Engineer: A phenylalanine at the end of a short hydrophobic stretch of helix marks this site on 50S ribosomal protein L23, from Pseudomonadota.

The target sequence is: MGGEHGQVSFVVAMTATKPEIKAAVEMLFNVKVTAVNTSVLKGKTKMFRGRKGRRNDIKKAIVTLADGQAIDMMGA

The starting minibinder is: MSAKEIFIRLLRILLGEPGKPGYIKLLLASAGDPSKASEAKAIFKNMFKEEGLPPRDPEVRRQVRRFVRRMFKKYPKEYLEIVDEALDEAEKEQ

Folding the sequences together gives this model.
């Protein structure tokens, strides 16, 4: 799962959608995005005061770039 | 600021973080409807003040304008004027 070539991943808001993620990455880094995948990383199942929601959850975007392109976000 | 640092901060502003929604949905909605241009200006202004993009850095203005041209292809002149106004106002309100 080589993240340096062809893929980059980052955390996004729970409300971020795949078209929004694609648009932001393409516009900011001047790259071609061929695929966007998202997953929700569940935190421990704990609810304060019984309220439902995923406030402890993290949404992660995995963006696939066109061949030969990379984003050096981790060089920060 | 370097262009890379600006792009990383813009990415976080647009797509958000856990517990902090991003602005991209609101900006895309305004880009499709020019009657919402004043709403877009307010969003840009908040992005420059509250998210730590220094409005007085000429590299910030340059890179944000490039981003606006890419994001708002249908109305590029209108949104470039809006972002310039938002940056100018953010500079004065520091």

How do they meet?

Analyst: That residue is the target's Phe29. With Ala24 and Leu28 on the same helix and Phe10 on a strand, it forms a nonpolar surface for the binder's first helix. Binder helix 2 lies by target Glu20, and helix 4 by target Met27. All structures and outcomes here come from prediction, with nothing measured in a lab.

Engineer: Each step mutates the baseline, the best design so far. What does I13S+R70K do, in helices 1 and 4?

Analyst: It ranks far lower, with no reliable binding mode, and the baseline stays. Binder Ile13 has no steady target contact, while Arg70 hydrogen-bonds to the backbone of target Met27 and touches Asn30. The contacts don't explain so large a drop.

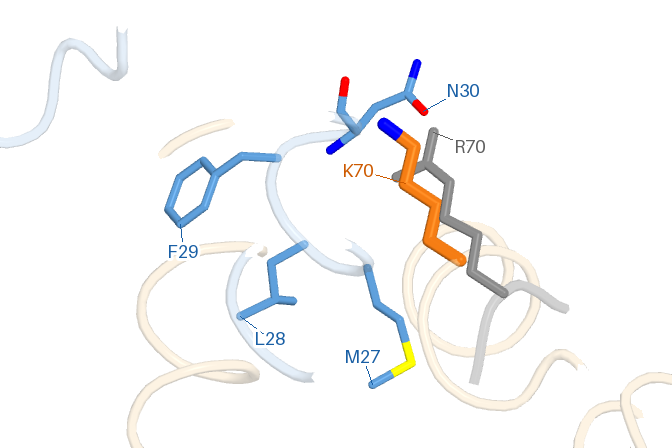
R70K beside target Met27, Leu28 and Asn30, with the old side chain gray, the new one orange and target residues blue. These views use one predicted model apiece and draw its polar contacts as dashes; the text follows the consensus of the predictions, so the two can differ.

Engineer: And F67M+R70K, both in helix 4?

Analyst: That comes out ahead in the prediction and becomes the baseline. Binder Met67 keeps the phenylalanine's contact with target Leu28 but leaves Met27. Lys70 retains the backbone hydrogen bond to Met27 and adds one to Asn30. These flexible side chains may settle better here, though neither earns the credit alone.

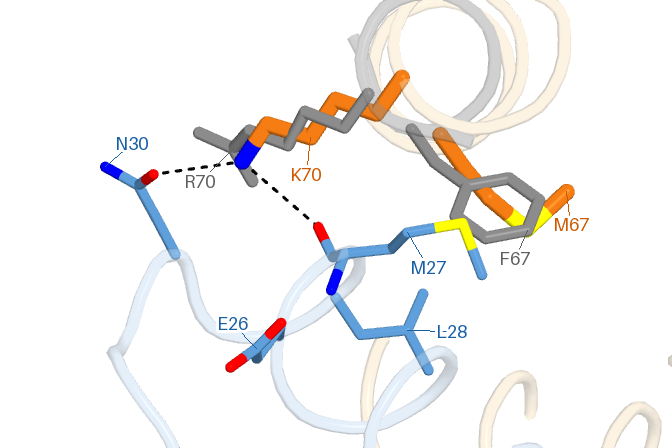
F67M and R70K with target Met27, Leu28 and Asn30.

Engineer: What about R66E+M71F, in the same helix?

Analyst: It falls far behind, without a dependable pose, and is dropped. Binder Arg66 donates a hydrogen bond to the backbone of target Leu28, and Met71 rests on Met27. Glutamate may be repelled by that backbone oxygen, or the rigid ring may fit poorly against Met27.

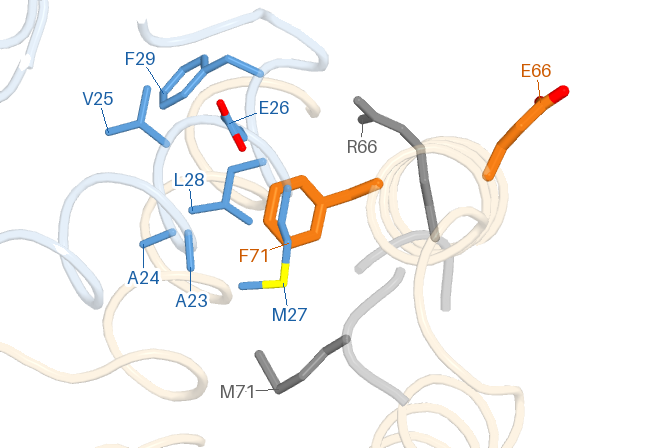
R66E and M71F near target Met27 and Leu28.

Engineer: How does K4R+L15P fare, at opposite ends of helix 1?

Analyst: It is predicted to destabilize the complex severely, leaving the pose uncertain. Arginine could in principle keep binder Lys4's salt bridge to target Asp72, so I suspect the proline. Binder Leu15 nestles among target Phe10, Val12, Glu20, Ile21 and Ala24, and its backbone hydrogen-bonds to Ala13. Proline would shorten that reach and could distort the backbone. The baseline stands.

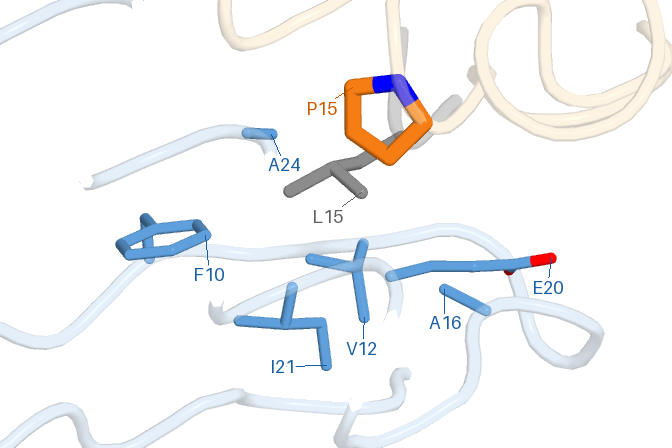
L15P among target Phe10, Val12, Ile21 and Ala24.

Engineer: Next is P21L+K70R, pairing a loop mutation with a reversion.

Analyst: This ranks much lower, cannot be placed with confidence, and is discarded. Binder Pro21 only grazes target Ala13 and Thr15, but its rigidity may shape the loop after helix 1. Restoring Arg70 also risks the lysine's hydrogen bond to target Asn30.

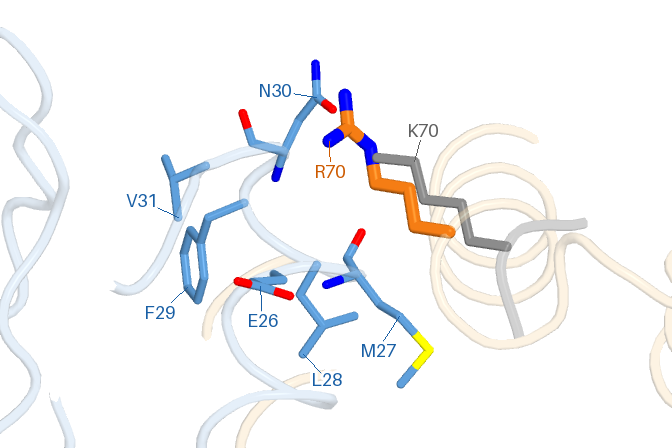
K70R next to target Met27 and Asn30.

Engineer: And L15I+K70R?

Analyst: The pair lands far behind, with no settled pose, so nothing carries forward. Isoleucine is as hydrophobic as leucine but branches nearer the backbone, which may not suit the pocket between target Phe10 and Ile21. The accompanying arginine keeps that an inference.

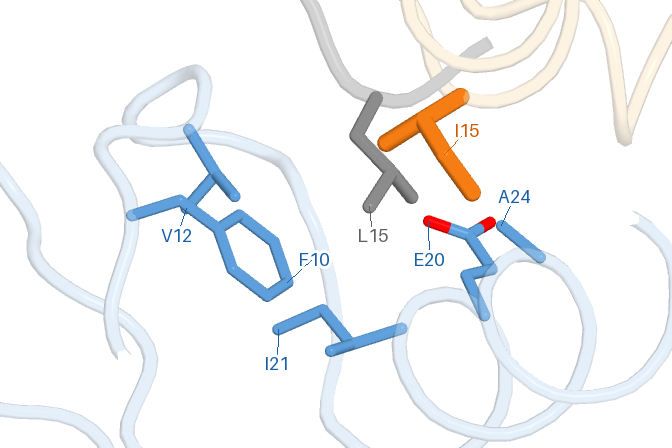
L15I facing target Phe10, Val12, Ile21 and Ala24.

Engineer: What happens with I8K+E17R, in helix 1 and the following loop?

Analyst: It ranks lower, and the baseline holds. Binder Lys8 still touches target Met73 and Ala76, and Arg17 skims Val12 and Ala13 as the glutamate does. Elsewhere, binder Leu15 loses target Glu20, and Lys70 loses its backbone bond to Met27. A charge against nonpolar neighbors may shift the binder.

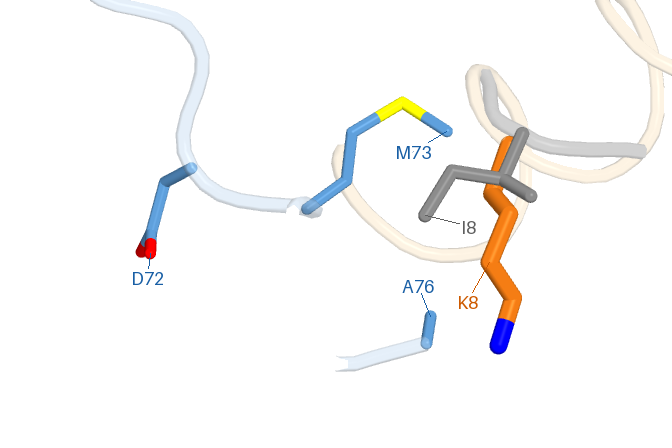
I8K alongside target Asp72, Met73 and Ala76.

Engineer: What about G16S+E17D, both in that loop?

Analyst: The prediction puts it far behind, with no trustworthy pose, and it is set aside. Both original residues only brush the target near Val12 and Ala13, so contacts explain little. Glycine permits backbone angles that serine finds costly, and this turn may need them.

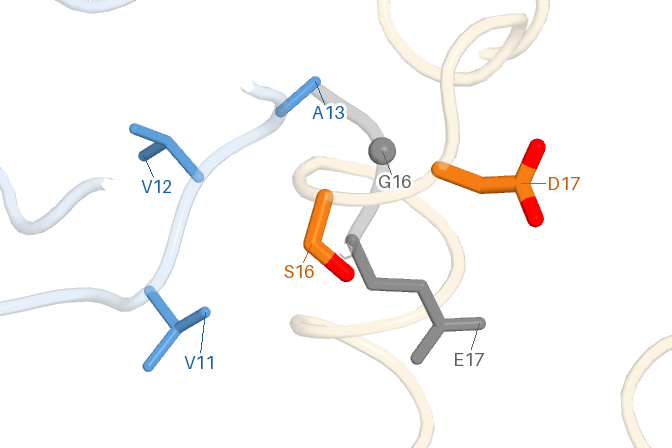
G16S and E17D by target Val11, Val12 and Ala13.

Engineer: And E17D+R66E?

Analyst: It too ranks far lower, with its placement unresolved, and is not kept. Binder position 17 hardly meets the target, while Glu66 cannot donate the arginine's hydrogen bond to target Leu28. Each mutation has now appeared in another heavy loss, but neither is isolated.

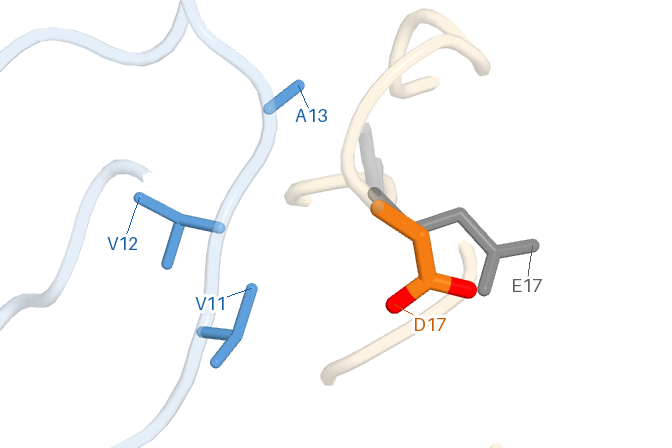
E17D near target Val11, Val12 and Ala13.

Engineer: Where does K4L+I24F land, in helices 1 and 2?

Analyst: Far behind in the prediction, with no clear binding mode, so the baseline is unchanged. Leucine cannot form binder Lys4's salt bridge to target Asp72. Binder Ile24 fits against target Glu20 and Ala24, where a phenyl ring may be too bulky. Either could be responsible.

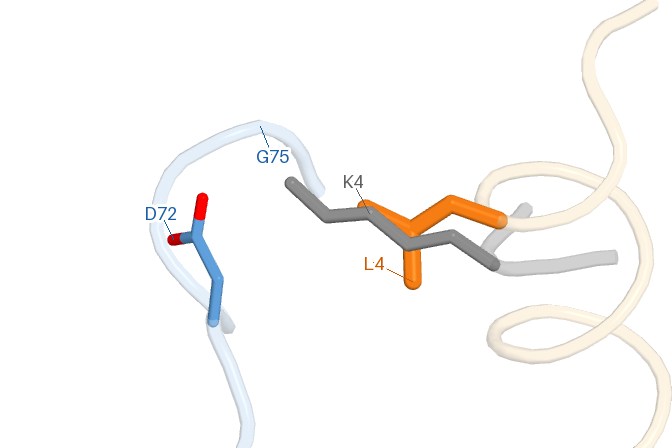
K4L beside target Asp72 and Gly75.

Engineer: How about L14A+I24G, in the same helices?

Analyst: That is predicted to destabilize the complex greatly, leaves no credible pose, and is dropped. Binder Leu14 covers target Ala24 and Leu28, and binder Ile24 also covers Ala24. Trimming both probably leaves a hollow over that small residue, and glycine may loosen helix 2.

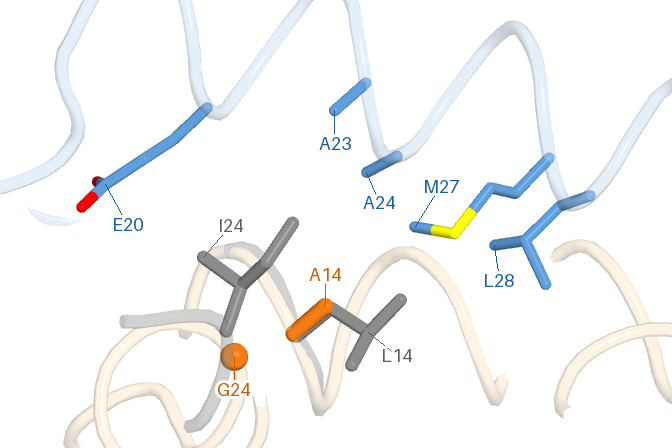
L14A and I24G opposite target Glu20, Ala24 and Leu28.

Engineer: What does K4I+F7Q do, early in helix 1?

Analyst: It ranks higher and is the new baseline. Binder Ile4 gives up target Asp72 and leans on Phe29. Gln7 keeps the old ring's contact with Phe29, while its amide hydrogen-bonds to the backbone of Leu28. Binder Ile8 also reaches Phe29, and Lys25 gains a salt bridge to target Glu20 and a hydrogen bond to the Thr15 backbone. The Asp72 bridge is thus dispensable here, which casts more suspicion on I24F in the earlier pair.

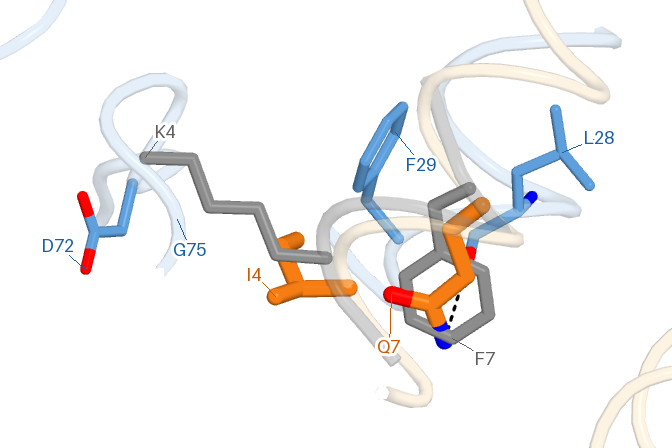
K4I and F7Q with target Leu28, Phe29 and Asp72.

Engineer: And I13S+K25R, in helices 1 and 2?

Analyst: It comes out ahead, and both mutations carry forward. Binder Ser13, like the isoleucine, has no steady target contact. Arg25 keeps the links to target Thr15 and Glu20, which its broad guanidinium group may span more easily. Binder Leu11 gains target Val25 and Pro18 gains Ile58, although Lys70 loses its backbone bond to Met27. Both mutations from the opening step now sit in the baseline, so their effect seems to depend on context.

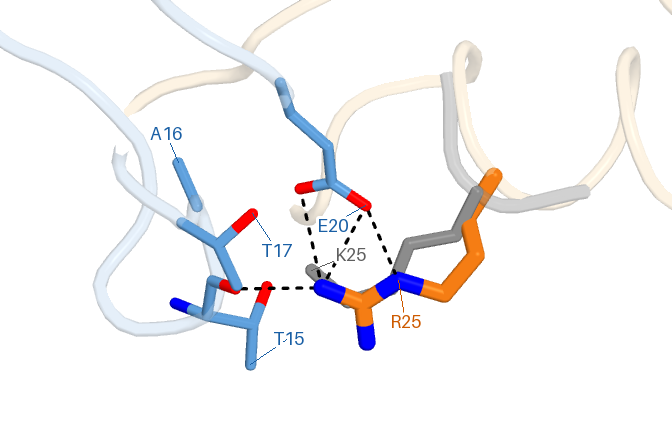
K25R near target Thr15 and Glu20.

Engineer: What follows from I8V+R25Y, again in those helices?

Analyst: It ranks far lower, without a convincing pose, and is left behind. Valine shortens binder Ile8, which touches target Phe29, Met73 and Ala76. Tyrosine removes the positive charge paired with target Glu20. Either loss could matter.

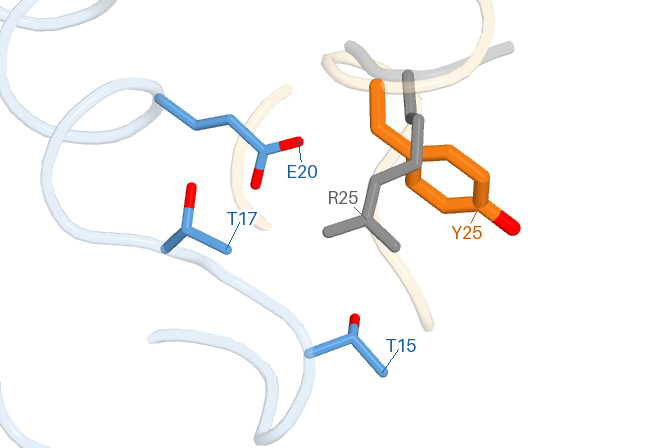
R25Y by target Thr15, Thr17 and Glu20.

Engineer: How does G32E+R66L do, in helices 2 and 4?

Analyst: It is predicted to stabilize the complex and takes over as the baseline. The contacts don't show why, since neither new residue steadily touches the target. Arg66's hydrogen bond to target Leu28 disappears, as do the contacts of binder Glu5 with Ala76 and Ile8 with Phe29. The binder's own helices may be steadier. Losing that hydrogen bond therefore seems insufficient to explain the R66E results.

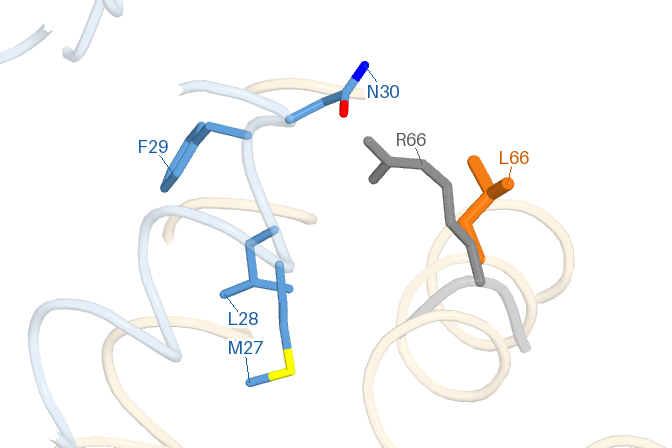
R66L near target Met27, Leu28 and Phe29.

Engineer: And M67I+K70Y, in helix 4?

Analyst: That comes out behind and is not adopted. Binder Ile67 touches target Met27 as well as Leu28, but Tyr70 keeps only Met27 and loses the hydrogen bond to Asn30. Binder Leu14 also slips off target Ala24. The added nonpolar contact apparently fails to compensate.

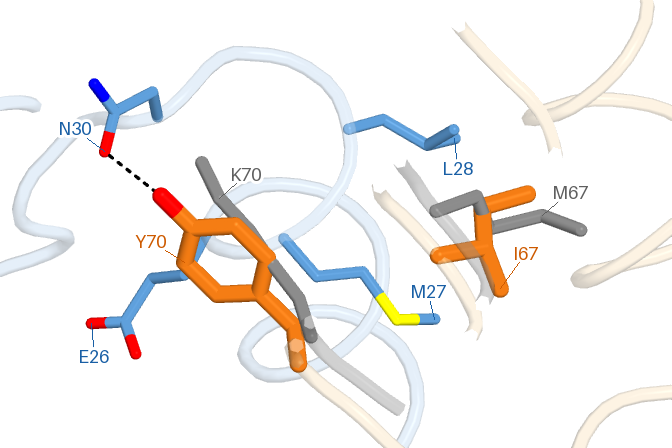
M67I and K70Y with target Met27, Leu28 and Asn30.

Engineer: What about L11K+P18K, in helix 1 and its loop?

Analyst: It ranks drastically lower, with no reliable placement, and the baseline remains. Binder Leu11 sits amid target Phe10, Ala24, Val25, Leu28 and Phe29, where burying a charge is probably costly. Replacing Pro18, which rests on target Val11, may also slacken the loop.

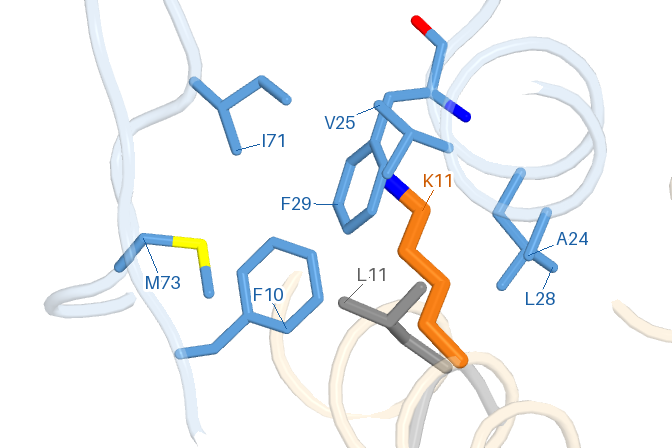
L11K surrounded by target Phe10, Val25, Leu28 and Phe29.

Engineer: And L15N+K70R, in helices 1 and 4?

Analyst: It falls behind in the prediction and is not kept. Binder Asn15 preserves the backbone bond to target Ala13 and touches Val12 and Ile21, but loses Phe10, Glu20 and Ala24. Arg70 hydrogen-bonds to the backbones of target Met27 and Leu28, though it now merely touches Asn30. A polar amide likely fills leucine's pocket poorly.

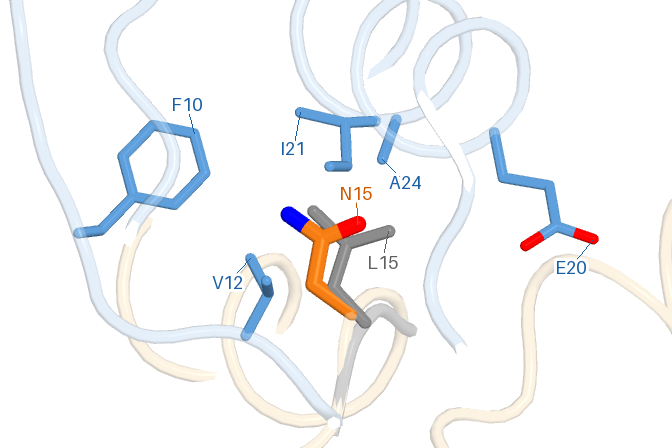
L15N among target Phe10, Val12, Ile21 and Ala24.

Engineer: Which design is best overall?

Analyst: The baseline carrying K4I+F7Q+I13S+K25R+G32E+R66L+F67M+R70K. It ranks far higher than the start, with a confidently predicted interface.

Its sequence is: MSAIEIQIRLLRSLLGEPGKPGYIRLLLASAEDPSKASEAKAIFKNMFKEEGLPPRDPEVRRQVRLMVRKMFKKYPKEYLEIVDEALDEAEKEQ

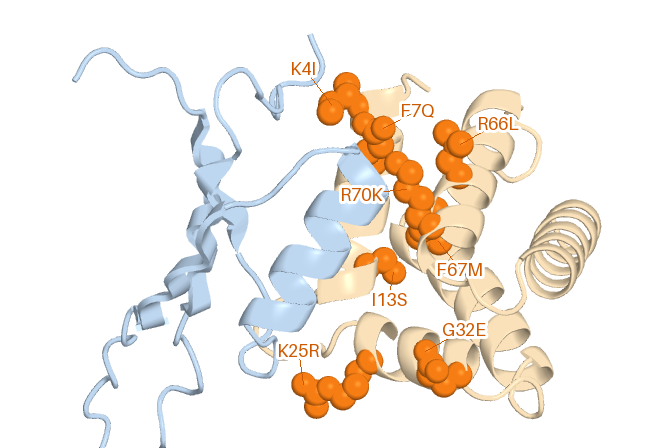
The final complex, with the target pale blue, the binder pale orange and side chains that differ from the start as orange spheres.

Engineer: So what does this target want from a binder?

Analyst: The predictions favor a hydrophobic center, with binder Leu10, Leu11, Leu14, Leu15 and Ile24 together covering target Phe10, Val12, Ile21, Ala24, Val25 and Leu28. Around it, they favor Ile4 on target Phe29, Ile8 on Met73, and methionines at 67 and 71 on Leu28 and Met27.

At the rim, they favor polar side chains with specific partners: binder Gln7 for the backbone of target Leu28, a positive residue at 25 for Glu20 and the Thr15 backbone, and Lys70 for Asn30.

They disfavor charge at binder positions 8 and 11, the tested replacements of Leu15, shrinking Leu14, resizing Ile24, glutamate at 66, and disturbing the loop's Gly16, Glu17, Pro18 and Pro21. Since every mutation comes with a partner, each of these preferences remains an inference.